# A nanobody against a PadR family regulator

The surface this nanobody covers is mostly helix, edged by loops, with hydrophobic and charged side chains lying close together. It belongs to a PadR family transcriptional regulator from Mycoplasmatota. All structures and binding outcomes here are computational estimates, and none has been measured.

Target sequence: MISSDVIRGHIDTIILNLLTDKDMYGYELVSVIKEKSNSLFNIKEATLYSVLQRLETKELIVSYFGEKSHGRKRRYYKITPLGRAYLKEMIEEWKILKNIMHHMLGVQKDE

Starting nanobody: QVQLQESGGGLVQAGGSLRLSCAGSGRTDGIFAMAWFRQAPGKEREFVSSIDFRDDEIVYRDSVKGRFTIARDNAANAVYLQMNSLKPEDTAVYYCAALDFRYRDVYWGQGTQVTVSS

Numbering is sequential along each chain and follows no antibody scheme. In the starting model, the binder's framework meets target E59, P81 and L82, CDR1 lies against target A85, Y86 and E89, and CDR2 surrounds target K88. CDR3 reaches from target K58 to E93. Each variant is built on and compared with the template, meaning the best design so far. Changed residues are always the binder's.

## F32->L + D105->W

According to the prediction, F32->L + D105->W makes the binder far worse at holding the target. In the template, F32 in CDR1 rests against target A85, Y86 and E89, and the backbone of D105 in CDR3 hydrogen-bonds to target Y86. The variant cannot be placed reliably, and we cannot tell which change is responsible.

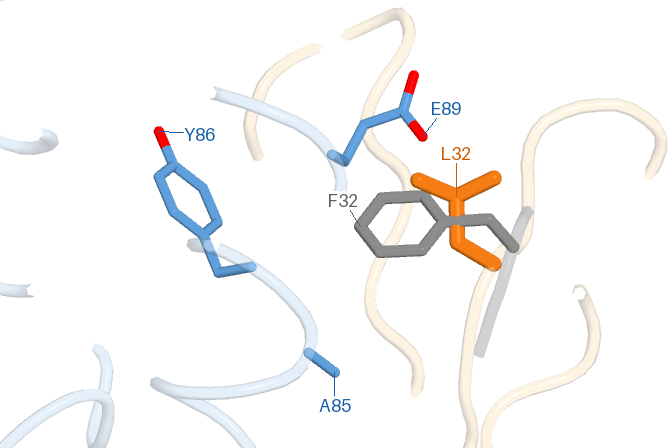
F32->L beside target A85, Y86 and E89, with the old side chain gray, the new one orange and target residues blue. Here and below, any dashes link polar atoms that lie close in one sampled model; the text goes by what most predictions agree on, which may be fewer bonds.

## F32->D

The predicted outcome of F32->D is a large loss of binding. Again no dependable pose emerges. A small carboxylate probably cannot cover target A85 and Y86 as the ring does, and it may also be repelled by target E89.

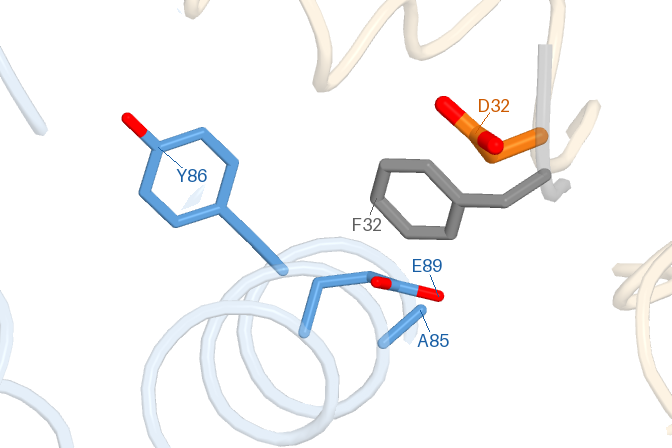
F32->D near target A85, Y86 and E89.

## A97->G

With A97->G, the binder is expected to bind better. Neither residue, at the base of CDR3, makes steady contact with the target. Elsewhere, binder R45 settles against target E59, while binder R104 loses its packing with target Y86 and binder D105 its backbone hydrogen bond to it. Glycine may let the loop sit differently, though these contacts do not explain the gain. This variant becomes the template.

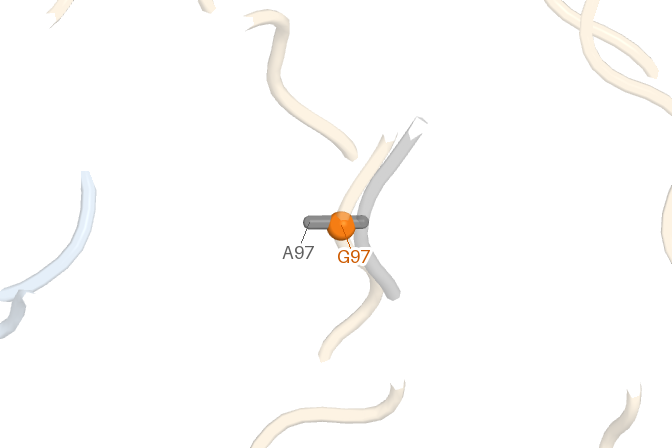
A97->G, with no target residue close enough to be drawn.

## D52->S + R54->G

For D52->S + R54->G, computed affinity falls below the template's. In CDR2, D52 forms a salt bridge with target K88. R54, although near that same lysine, bridges to target E89 and hydrogen-bonds to the backbone of target A85. Serine only grazes A85, and glycine makes no lasting contact. Losing the charge pairs is a likely cause, but the two changes cannot be separated.

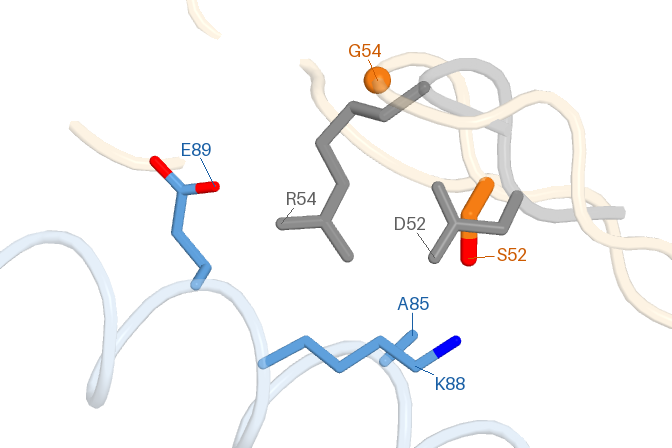
D52->S + R54->G near target A85, K88 and E89.

## D105->E

The prediction is that D105->E weakens the binder's hold. The aspartate now only brushes target K58, whereas the glutamate makes a backbone hydrogen bond to target Y86, as does binder D100. However, binder R45 loses its packing against target E59, and binder L99 against target A85. The charge is the same, so I suspect the longer side chain shifts the loop.

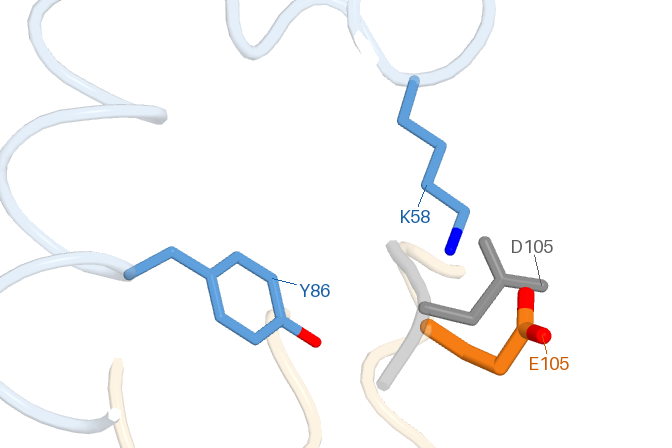
D105->E with target K58 and Y86.

## L99->M

The modelled result of L99->M is a large drop in binding. Both side chains, in CDR3, lie against target L82, A85 and Y86, so the contacts offer no explanation. The longer, more flexible methionine may simply fit this space poorly.

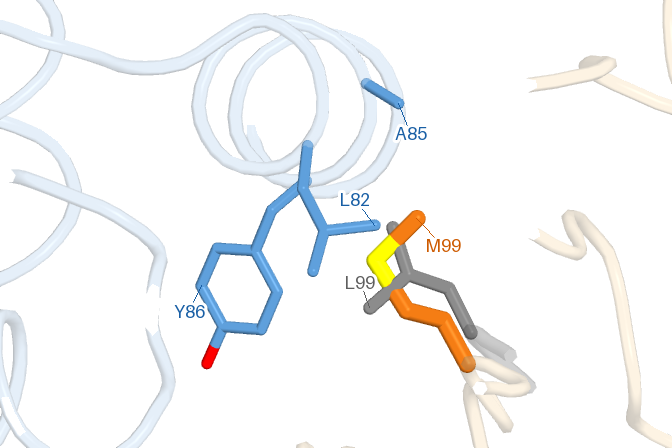
L99->M against target L82, A85 and Y86.

## F101->R

If we make F101->R, the binder is predicted to bind better. The phenylalanine in CDR3 leans on target E89 without answering its charge. Arginine keeps that contact and adds a salt bridge, which plausibly accounts for the gain. The template now carries A97->G + F101->R.

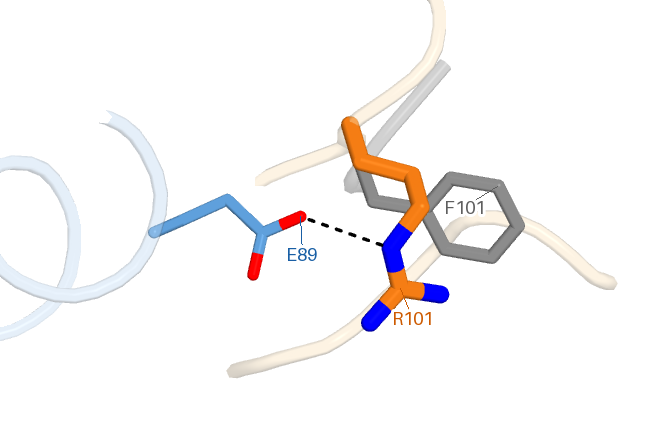
F101->R next to target E89.

## F32->M

Predicted affinity declines with F32->M. The ring touches target Y86 and E89, but methionine retains only E89, and binder V106 also loses contact with target L60. Taken with the aspartate variant, this suggests that the position needs the broad ring against Y86, and that a flexible hydrophobic chain is not enough.

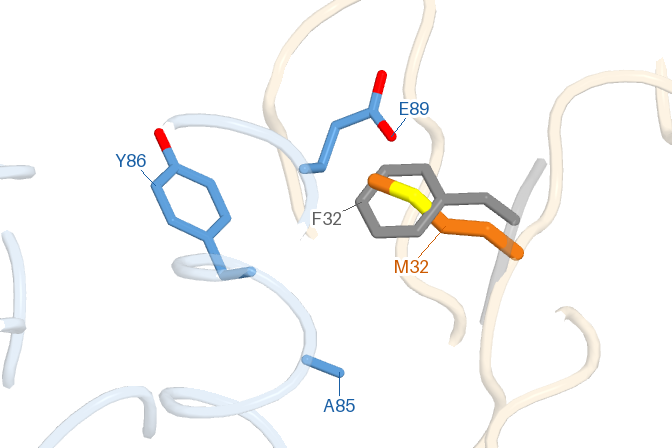
F32->M near target A85, Y86 and E89.

## L99->A + V106->T

According to the calculation, L99->A + V106->T gives the binder a better hold on the target. Alanine gives up most of leucine's packing and just reaches target L82 and Y86. At 106, also in CDR3, valine touches target K58, L60 and L82, while threonine keeps K58 and hydrogen-bonds to its backbone.

Around them, binder A35 meets target L82 and binder R45 gains a salt bridge with target E59. Binder R104 gains a backbone hydrogen bond to target Y86 while leaving target M90. Less bulk and a new polar anchor may let the surfaces close up, but neither change can be credited alone. Both join the template.

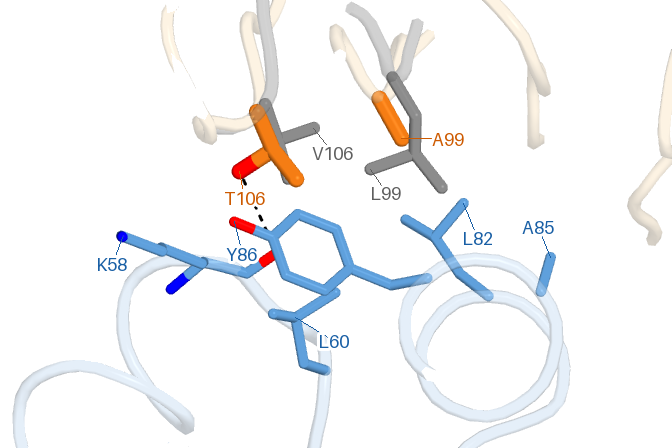
L99->A + V106->T among target K58, L60, L82, A85 and Y86.

## D52->R + R104->Y

The computed outcome of D52->R + R104->Y is a large loss of binding. Arginine at 52 gives up the salt bridge with target K88, lies against that lysine and A85, and pairs with target E89. Its binder neighbour R54 loses its hydrogen bond to A85 and its packing against E89.

Tyrosine at 104 keeps the backbone hydrogen bonds to target K58 and Y86 and rests on Y86 and M90, but replaces the salt bridge to target E93 with a hydrogen bond. Binder R101 picks up a bridge to E93. Crowded positive charge near K88 could be the trouble, although either change may contribute.

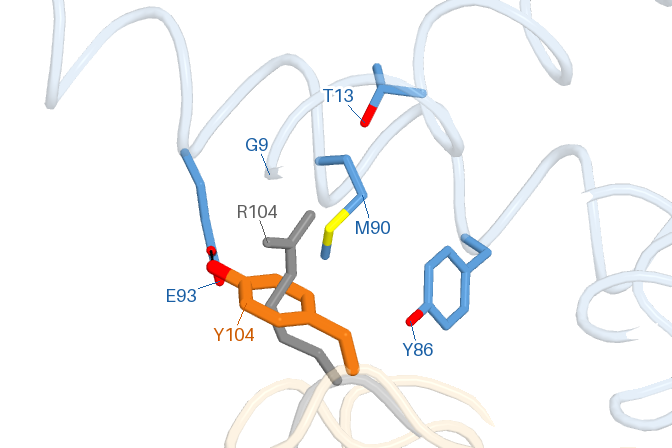
R104->Y with target G9, T13, Y86, M90 and E93.

## A33->M

With A33->M, the binder is expected to bind far less well. This CDR1 alanine lightly touches target L82 and A85, and the methionine variant has no trustworthy placement. There is probably too little room for a long side chain.

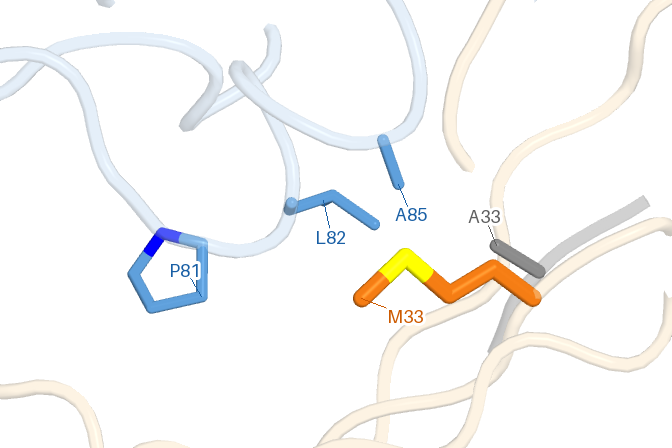
A33->M facing target P81, L82 and A85.

## D52->I + R104->L

For D52->I + R104->L, predicted affinity falls far below the template's. Isoleucine contacts target A85, and leucine contacts target D12 and Y86. The salt bridges these positions made to target K88 and E93 disappear, along with the backbone hydrogen bonds from 104. Binder F32 and A99 gain some packing, but it seems a poor exchange for the polar contacts. How the loss divides between the changes is unknown.

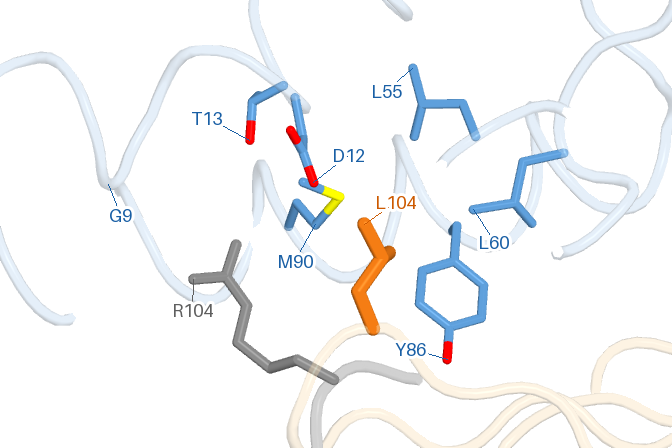
R104->L among target G9, D12, T13, L55, L60, Y86 and M90.

## R104->S

The prediction has R104->S loosening the binder's hold. Serine preserves the backbone hydrogen bonds to target K58 and Y86 but loses the salt bridge to target E93. Since it is the only change, it suggests that a side chain reaching E93 is worth having.

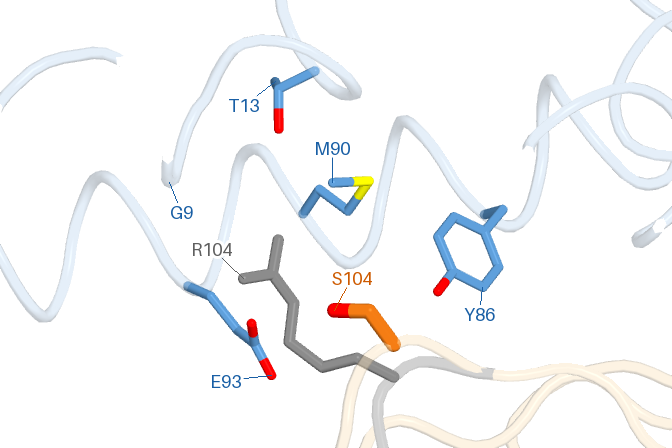
R104->S with target G9, T13, Y86, M90 and E93.

## T106->N

The expected result of T106->N is a large loss of binding. Threonine sits against target K58 and hydrogen-bonds to its backbone, whereas the asparagine variant cannot be positioned with confidence. Polarity alone seems insufficient, and the compact, beta-branched shape shared by threonine and valine may matter.

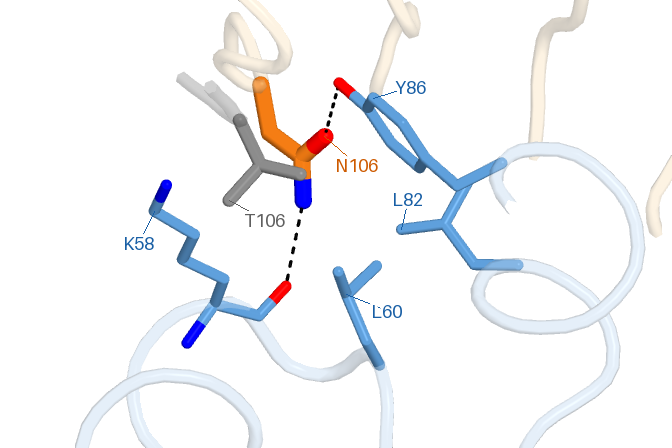
T106->N near target K58, L60, L82 and Y86.

## D105->L

If D105->L is made, the binder is predicted to bind much worse. The aspartate only skims target K58 and Y86, yet with leucine no reliable complex emerges. Such light contacts do not explain this. As glutamate also does poorly, aspartate may help to shape CDR3.

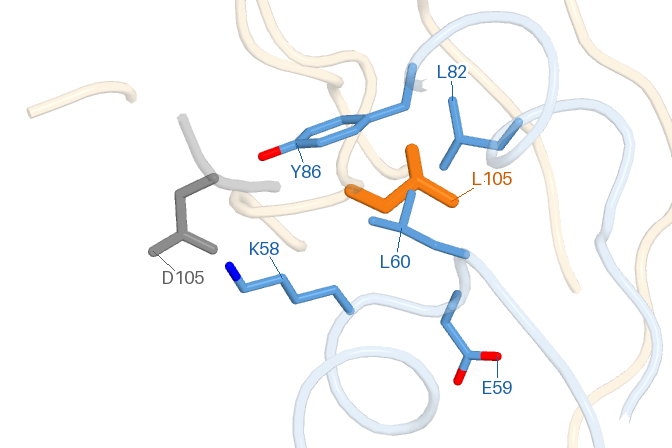
D105->L, laid onto the earlier design's pose, with target K58, E59, L60, L82 and Y86.

## R104->H + T106->V

Computed affinity with R104->H + T106->V is about level with the template's. Histidine keeps the backbone hydrogen bonds to target K58 and Y86, touches target M90 and E93, and hydrogen-bonds to E93 in place of the salt bridge. Valine loses the hydrogen bond to the K58 backbone but nestles against target K58, L82 and Y86. Both changes may be neutral, or one may offset the other. The template stays as it is.

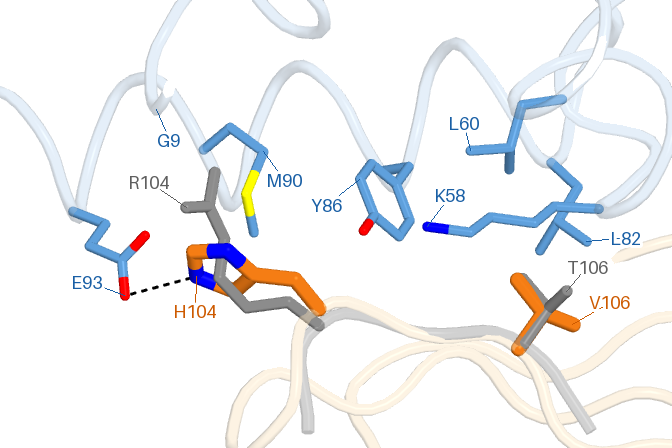
R104->H + T106->V among target G9, K58, L60, L82, Y86, M90 and E93.

## What this target wants from a binder

The best design carries A97->G + L99->A + F101->R + V106->T. It is predicted to bind far better than the starting nanobody, with moderate confidence in the modelled interface.

Final nanobody: QVQLQESGGGLVQAGGSLRLSCAGSGRTDGIFAMAWFRQAPGKEREFVSSIDFRDDEIVYRDSVKGRFTIARDNAANAVYLQMNSLKPEDTAVYYCGAADRRYRDTYWGQGTQVTVSS

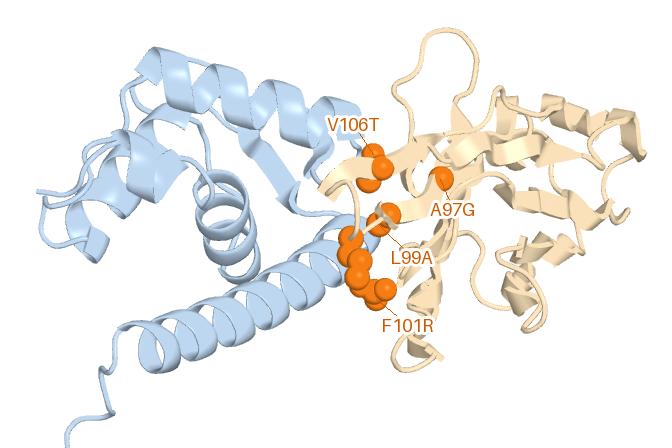
The final complex, with the target pale blue, the binder pale orange and side chains that differ from the start as orange spheres.

The predictions favor matching the charges along the target's helix. Target K88 is met by binder D52, D55 and E57, target E89 by binder R54 and R101, and target E93 by binder R104. Histidine also reaches E93 and is tolerated at 104, at least alongside V106.

Around target P81, L82, A85 and Y86, they favor a close fit. That means the aromatic ring of binder F32, small residues at 33 and 99, and glycine at the base of CDR3. A compact, branched residue at 106 suits target K58, and aspartate is preferred at 105. Binder F37, R45, F47, V59 and W108 complete the modelled interface around target E59, P81 and L82, though none is varied here.

The changes to avoid, on these predictions, are methionine at 33 or 99, removing the ring at 32, replacing D105, asparagine at 106, and a side chain at 104 that leaves target E93 unpartnered. Every variant that replaces D52 also fares worse, though always with a second change, so keeping that acid is a reasonable precaution.